Side-chain changes in a minibinder against a peptidase domain

The starting design is a 90-residue minibinder that lays one edge of its sheet against a Peptidase S24/S26A/S26B/S26C domain-containing protein. All structures and binding effects described here are computed predictions, not laboratory measurements.

Target sequence: MAFPSPALDYEEQRVSLDAKCIIHPASTYMVRCSEKHSKAGIMSGACLVVDSSVTACDGSIVVATVQSEFRVLRYKTLPNVHLEDIDRPEQKFKMDDYFEDDGVFGVVTWILNDASNGGFDDVPVM

Starting design: SIKLVTSMSIQQDKNGRYYLRQDLIPLDAQGNVLFSFEIRYPAQTLKQKDDLGKLAEEYNAEIDAVPPENPREIRRIARRFFKLIIKVLQ

The predicted pose of the binder on its target:
Amino acid sequence: MAFPSPALDYEEQRVSLDAKCIIHPASTYMVRCSEKHSKAGIMSGACLVVDSSVTACDGSIVVATVQSEFRVLRYKTLPNVHLEDIDRPEQKFKMDDYFEDDGVFGVVTWILNDASNGGFDDVPVM
Amino acid sequence: SIKLVTSMSIQQDKNGRYYLRQDLIPLDAQGNVLFSFEIRYPAQTLKQKDDLGKLAEEYNAEIDAVPPENPREIRRIARRFFKLIIKVLQ
Repeated sequence: MAFPSPALDYEEQRVSLDAKCIIHPASTYMVRCSEKHSKAGIMSGACLVVDSSVTACDGSIVVATVQSEFRVLRYKTLPNVHLEDIDRPEQKFKMDDYFEDDGVFGVVTWILNDASNGGFDDVPVM
Repeated sequence: SIKLVTSMSIQQDKNGRYYLRQDLIPLDAQGNVLFSFEIRYPAQTLKQKDDLGKLAEEYNAEIDAVPPENPREIRRIARRFFKLIIKVLQ
């Protein structure tokens, strides 16, 4: 039998992940990275919501270019501003670059792991 | 990485919304994929979608002129176009 009227109203007001996660549409983009970053709770193939308008602080997860690569890294302020590999914090990266590059492209504000895709390439989005 | 393969294209999601898709795929010396980045920049308007489409064509043309074995130059192009993309979305 059909649910009561409140349940039907609730179902008609579906939760939109875009509305919840994208606060600043002009500065927000999505990154899907095959690399796992366990210490930040990032599974392989997770969708990262990245906001280029958010200022990184100590411990922020960022998308950045270090001299050699595009990376998902942890932003650190001590002893000086630098980036670290998330799972191997002894691997540190300096943002010193002879090229015009700011190093950080945005702060990861949401991590969307797909629990239903445990080993499949097919990722349904609800 | 020894090679960096990358391209951009305008796509639609399941809800019909336009976005610019950027793929960045570093390869090792044996040609194996090290990892991959799929970046999606949502277009808020049809004008943004058209402007992003033009940037995608320009990006692909610049990338095609650089060997994938020169990942430093490819990354420089990618960083410059990131700034252009964000400017379009402002």

On the binder's third strand, S36, E38 and R40 form backbone hydrogen bonds with target S34, R32 and M30. The alternating side chains F37, I39 and Y41 cover a largely hydrophobic surface that includes target Y29, V31 and F70. The binder's second helix runs alongside, from target S68 past F105 to A26. Each mutant is compared with the parent sequence, the best design up to that point.

The first mutant, Q90W, replaces the terminal glutamine, which grazes target A26. It is predicted to destabilize the complex greatly. No reliable pose emerges, and so faint an original contact does not explain why.

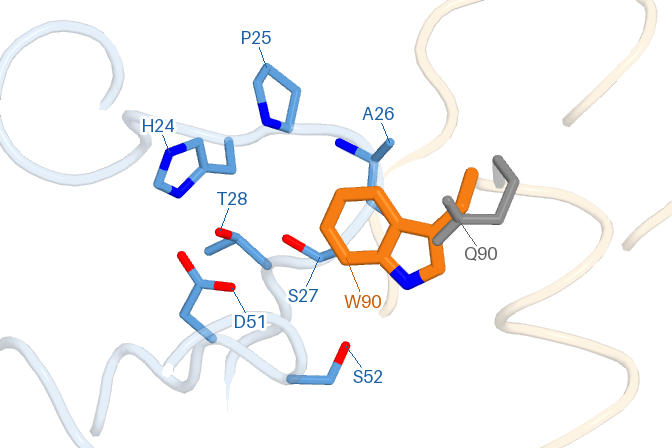
Q90W is overlaid on the parent pose, with the old side chain gray, the new one orange, and target residues including P25, A26 and S27 blue. These views use one predicted model apiece and draw its polar contacts as dashes; the text counts only contacts that most of the models share.

E38F alters a residue whose backbone pairs with target R32, while R75H replaces an arginine that lies against target S68 and E69 and hydrogen-bonds to the S68 backbone. Together they are predicted to destabilize the complex severely. The binder has no clear placement, and either mutation could be responsible.

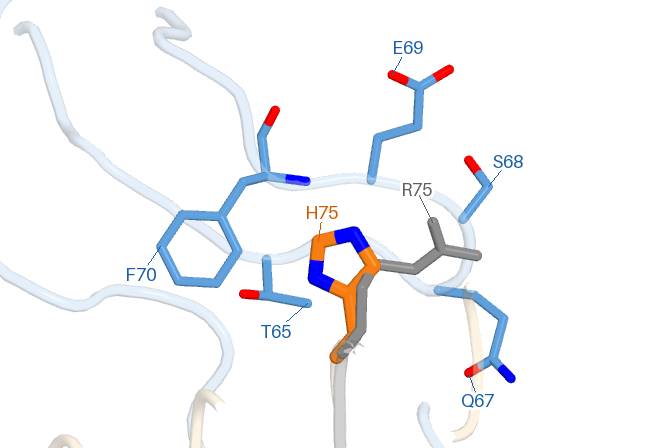
R75H is overlaid on the parent pose near target T65, S68 and E69.

S36Y and L89W put aromatic rings in place of a serine hydrogen-bonded to target S34 and a leucine resting on target A26. Strong destabilization is predicted, with no dependable pose. One or both sites may lack room for a large ring.

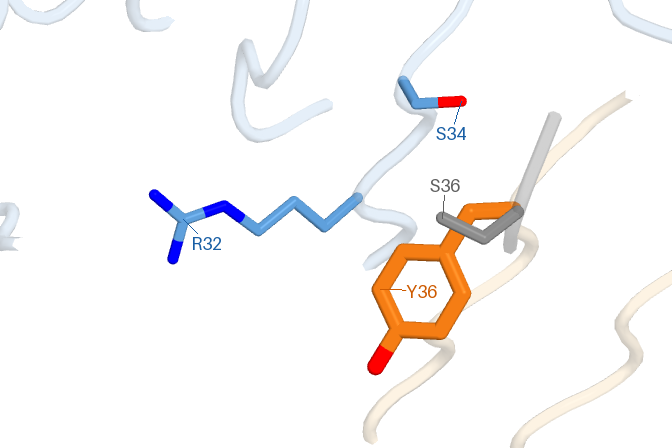
S36Y is overlaid on the parent pose beside target R32 and S34.

F37Q replaces a ring that sits among target V31, C33, F70, R71 and V72. This mutation is predicted to destabilize the complex sharply, leaving the binding mode uncertain. A polar amide is probably a poor cover for this mostly nonpolar patch.

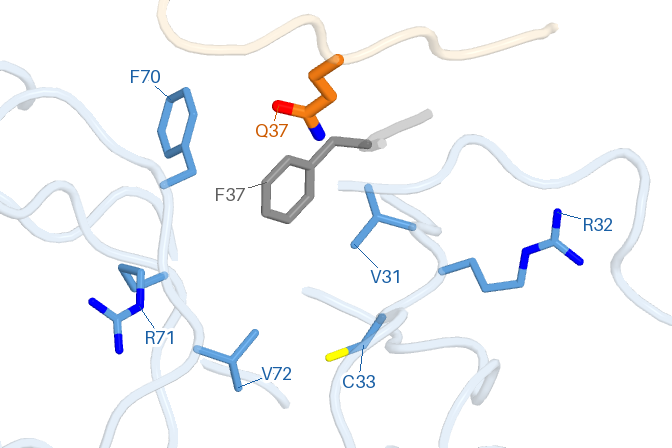
F37Q is shown with target V31, C33, F70 and V72.

R75I exchanges the arginine hydrogen-bonded to the target S68 backbone for a branched hydrocarbon. It is predicted to stabilize the complex greatly. I75 nestles against target T65 and S68, and binder R79 gains a hydrogen bond to T65. Compact packing seems to be worth more here than a hydrogen bond from a long, flexible side chain. R75I enters the parent sequence.

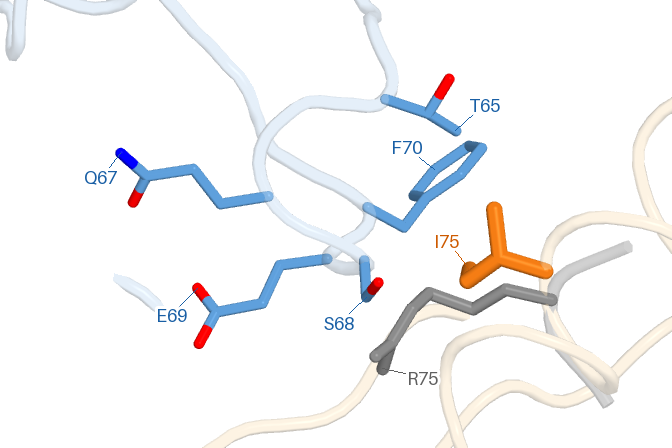
R75I is shown with target T65, S68 and E69.

P26Y changes a second-strand proline that has no persistent target contact. Predicted stability is essentially unchanged, so the parent sequence stays. Y26 meets target E69 and hydrogen-bonds to the target F70 backbone, but binder S1 loses its backbone hydrogen bond to E69, which may cancel the gain.

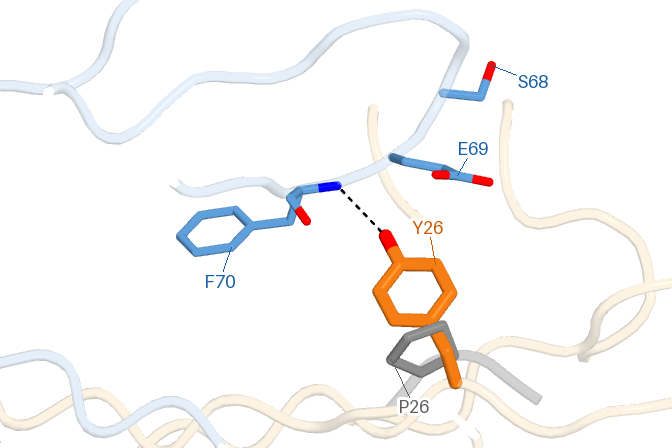
P26Y is shown with target S68, E69 and F70.

E38D shortens the residue paired with target R32, and R72W replaces a helix residue that brushes target S68. The pair is predicted to destabilize the complex heavily and yields no trustworthy pose. Aspartate's low strand propensity could weaken the pairing, although the tryptophan may also contribute.

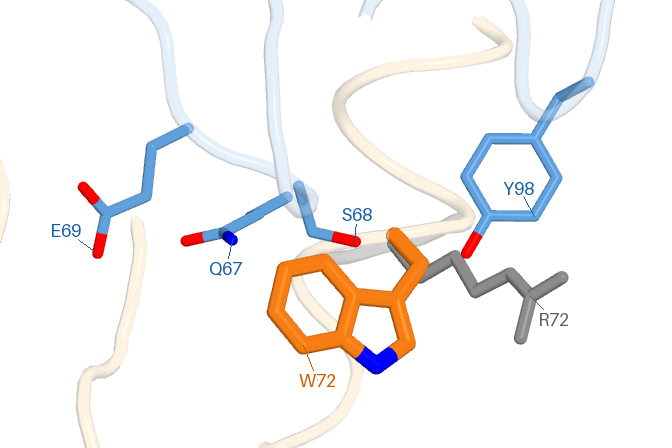
R72W is overlaid on the parent pose near target Q67, S68 and Y98.

P42M and P71H remove prolines in light contact with target T28 and S68, respectively. A large destabilization is predicted, and the binder cannot be placed reliably. Such slight contacts explain little; either proline may instead help set the binder's backbone shape.

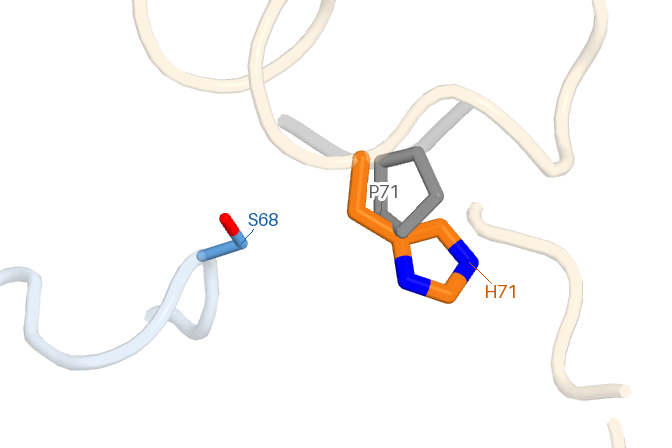
P71H is overlaid on the parent pose beside target S68.

P42F and R72F introduce phenylalanines where the binder skims target T28 and S68. This mutant is predicted to destabilize the complex greatly, with no well-defined pose. Added bulk or loss of the proline could account for the result.

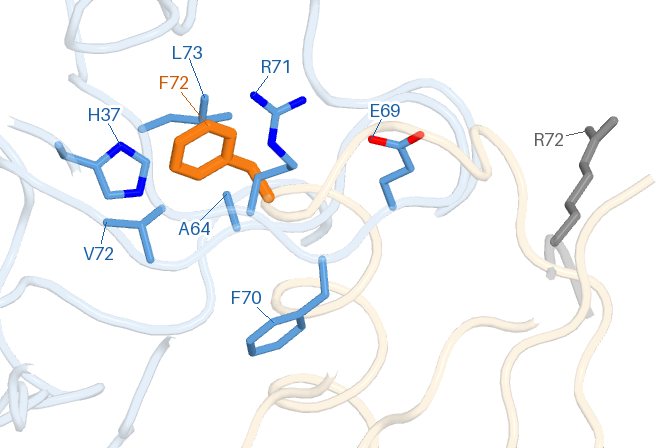
R72F is overlaid on the parent pose with target residues including E69, F70 and R71.

F37H substitutes a smaller, polar ring for the phenylalanine now lying on target C33, F70 and R71. The predicted complex is far less stable, and its geometry is uncertain. Taken with F37Q, this suggests that the site needs hydrophobic surface and that a ring alone is insufficient.

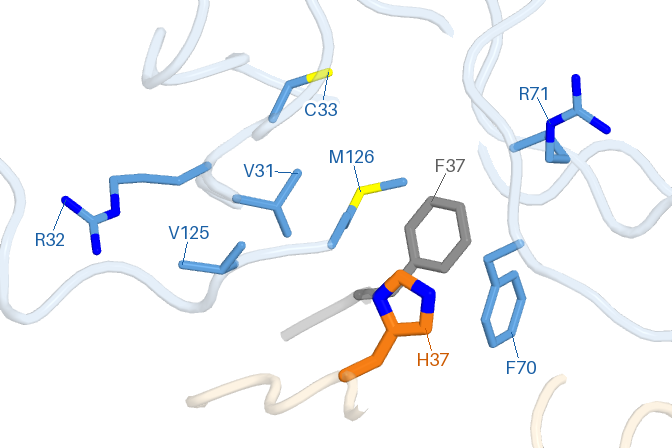
F37H is shown with target V31, C33, F70 and R71.

I75L moves the branch point of the side chain against target T65 and S68, while R76N replaces an arginine grazing target F99. The combination is predicted to destabilize the complex strongly. The binder shifts, neither new residue holds a contact, and binder L89 leaves target A26. Isoleucine's particular shape may matter, but its role cannot be separated from that of R76.

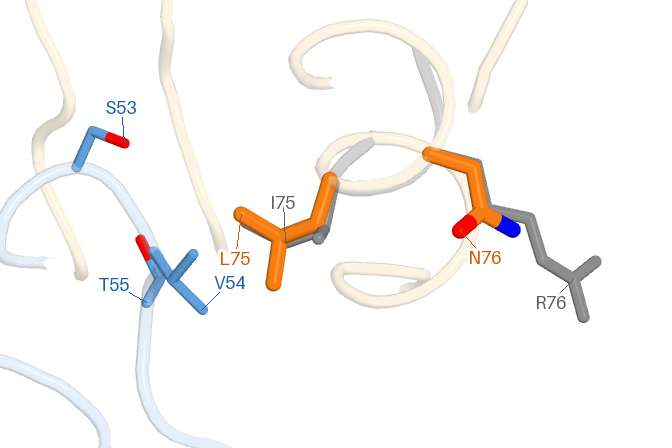
I75L and R76N are shown with the parent binder overlaid on the new pose, near target S53, V54 and T55.

D13G removes a first-strand side chain that just reaches target M126, and E38Q neutralizes the residue paired with target R32. Severe destabilization is predicted, without a credible pose. Glycine may loosen the sheet, or the charge of E38 may be useful near the target arginine.

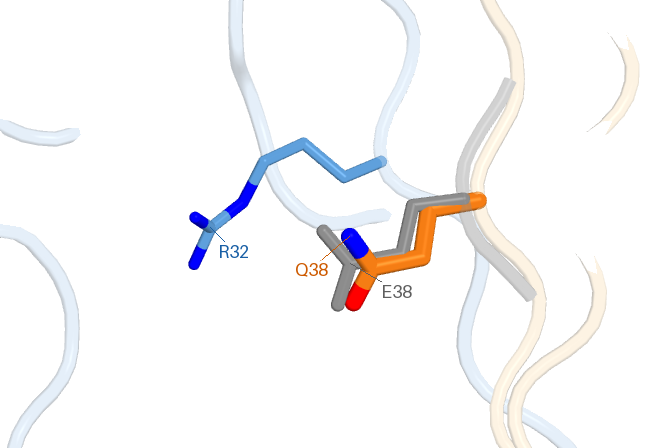
E38Q is overlaid on the parent pose beside target R32.

D13M and R72V replace charged residues in marginal contact with target M126 and S68. They are predicted to destabilize the complex greatly. The binder's placement becomes uncertain, and the original contacts offer no clear reason.

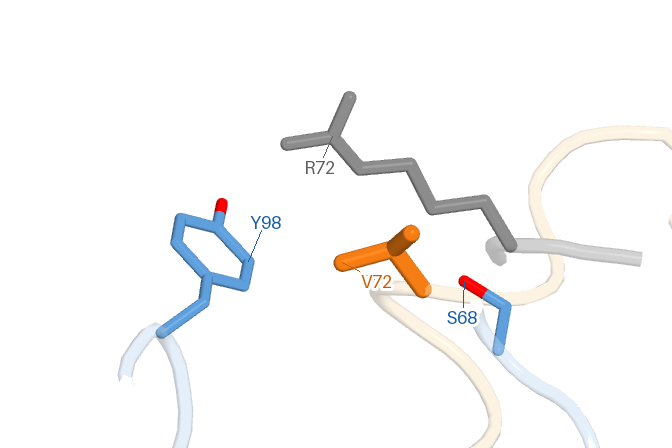
R72V is shown with target S68 and Y98.

P26Y, at the proline without a lasting contact, is now combined with I86M, at a helix residue lightly touching target A26, S27 and S52. This mutant is predicted to stabilize the complex. Y26 again engages target E69 and the F70 backbone, and M86 adds a faint contact with target Y29. Binder S1 loses its bond to target E69, and binder F82 its packing on target S52. Since P26Y alone is neutral, the flexible methionine probably supplies the benefit, by itself or with Y26. Both mutations join the parent sequence.

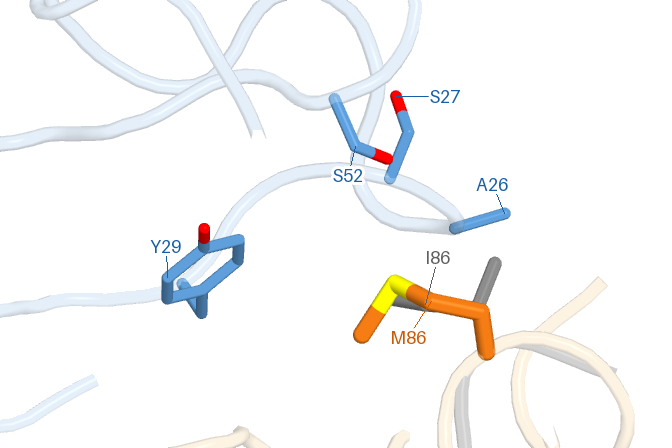
I86M is shown with target A26, S27, Y29 and S52.

F35S removes a ring lying on target E35, and F82Y adds a hydroxyl to one lying on target Y29 and F105. The complex is predicted to be about as stable as before, and neither mutation is kept. S35 still meets E35, while Y82 keeps its packing and hydrogen-bonds to Y29 and the F105 backbone. Binder M86 also settles against target Y29. The new bonds may only repay the cost of burying a hydroxyl or losing the F35 ring.

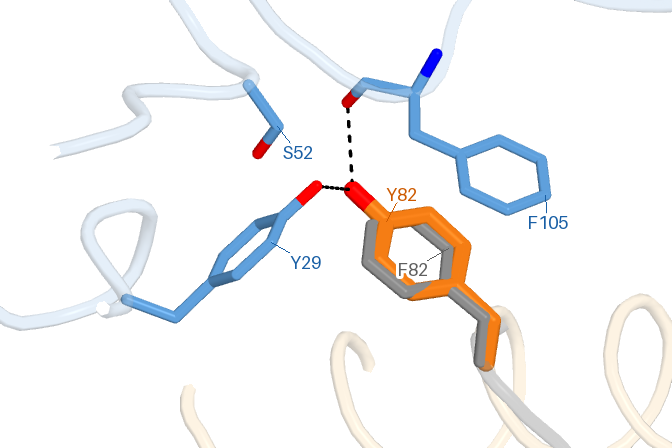
F82Y is shown with target Y29, S52 and F105.

Q44V changes a loop residue that brushes target P25. It has little predicted effect on stability and is not retained. V44 makes no lasting contact, although binder F37 gains packing on target V31 and binder R79 bonds to the target D102 backbone. The glutamine appears to contribute little.

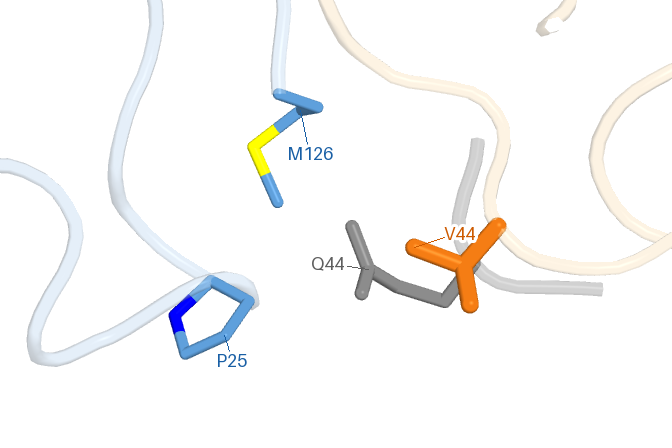
Q44V is shown with target P25 and M126.

A78I enlarges a helix residue with no regular target contact, and L89K replaces the leucine on target A26. The pair is predicted to stabilize the complex and is carried forward. K89 still rests on A26 and also hydrogen-bonds to the target P25 backbone, as suits a hydrocarbon stem ending in an amine. Binder P42 and F82 gain packing on target M30 and S52, respectively. I78 stays off the target but could help by adjusting the helix, so neither mutation can take sole credit.

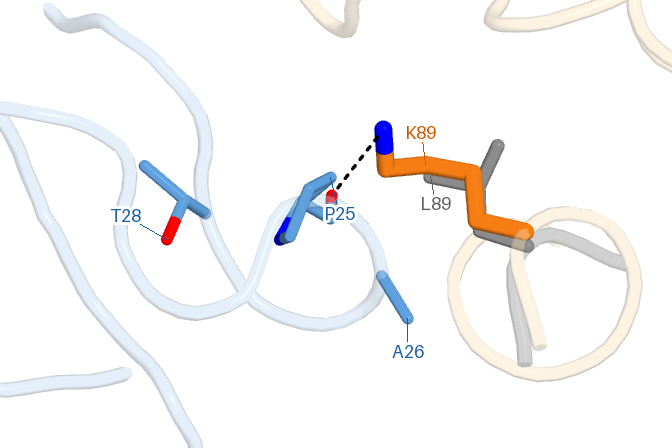
L89K is shown with target P25, A26 and T28.

R72K and R76K preserve positive charge at a position grazing target S68 and at one that now lacks a consistent contact. Predicted stability hardly changes, and the parent sequence stands. Both lysines lightly touch target D101, and K72 still brushes S68, suggesting that either basic residue can serve here.

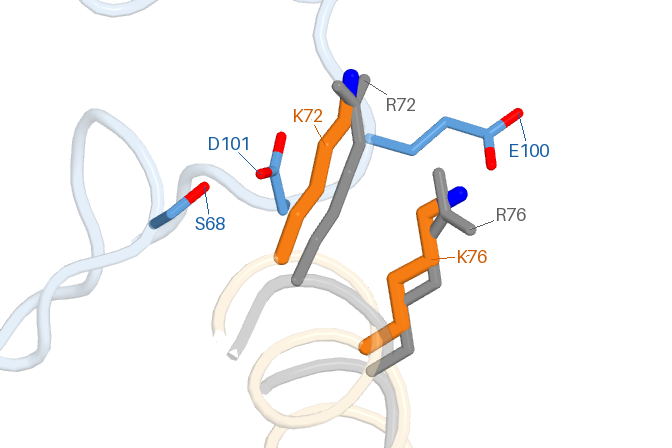
R72K and R76K are shown with target S68, E100 and D101.

The best design carries P26Y, R75I, A78I, I86M and L89K. Its interface is modelled with confidence, and its complex is predicted to be far more stable than that of the starting design.

Final design: SIKLVTSMSIQQDKNGRYYLRQDLIYLDAQGNVLFSFEIRYPAQTLKQKDDLGKLAEEYNAEIDAVPPENPREIIRIIRRFFKLIMKVKQ

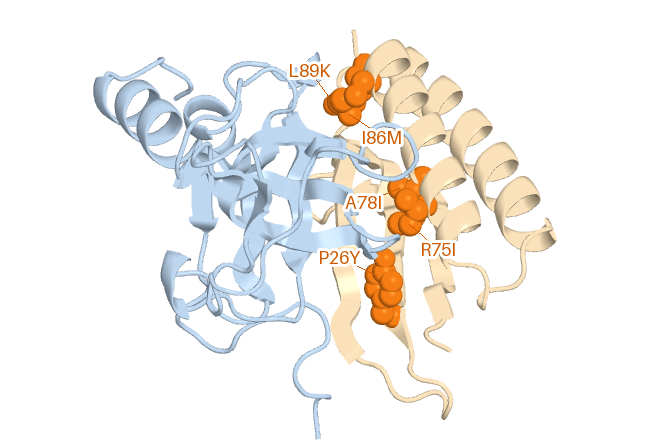
The final complex shows the target in pale blue and the binder in pale orange, with side chains that differ from the start as orange spheres.

For this target, the predictions favor a binder strand that pairs through positions 36, 38 and 40 and presents F37, I39 and Y41 to the hydrophobic surface around target Y29, V31 and F70. On the helix, they favor isoleucine at 75 against target T65 and S68, and accept phenylalanine or tyrosine at 82 against target Y29 and F105. Binder M86 with Y26, and K89 with I78, are favored as pairs, with Y26 and K89 bonding to the target backbone. Added hydrogen bonds alone do not ensure a predicted gain.

The clearest change to avoid is a polar residue at binder position 37, and tryptophan at 90 is also disfavored. Double mutants suggest, less firmly, keeping binder D13, E38, P42 and P71, retaining a basic residue at 72, and avoiding large rings at 36 and 89.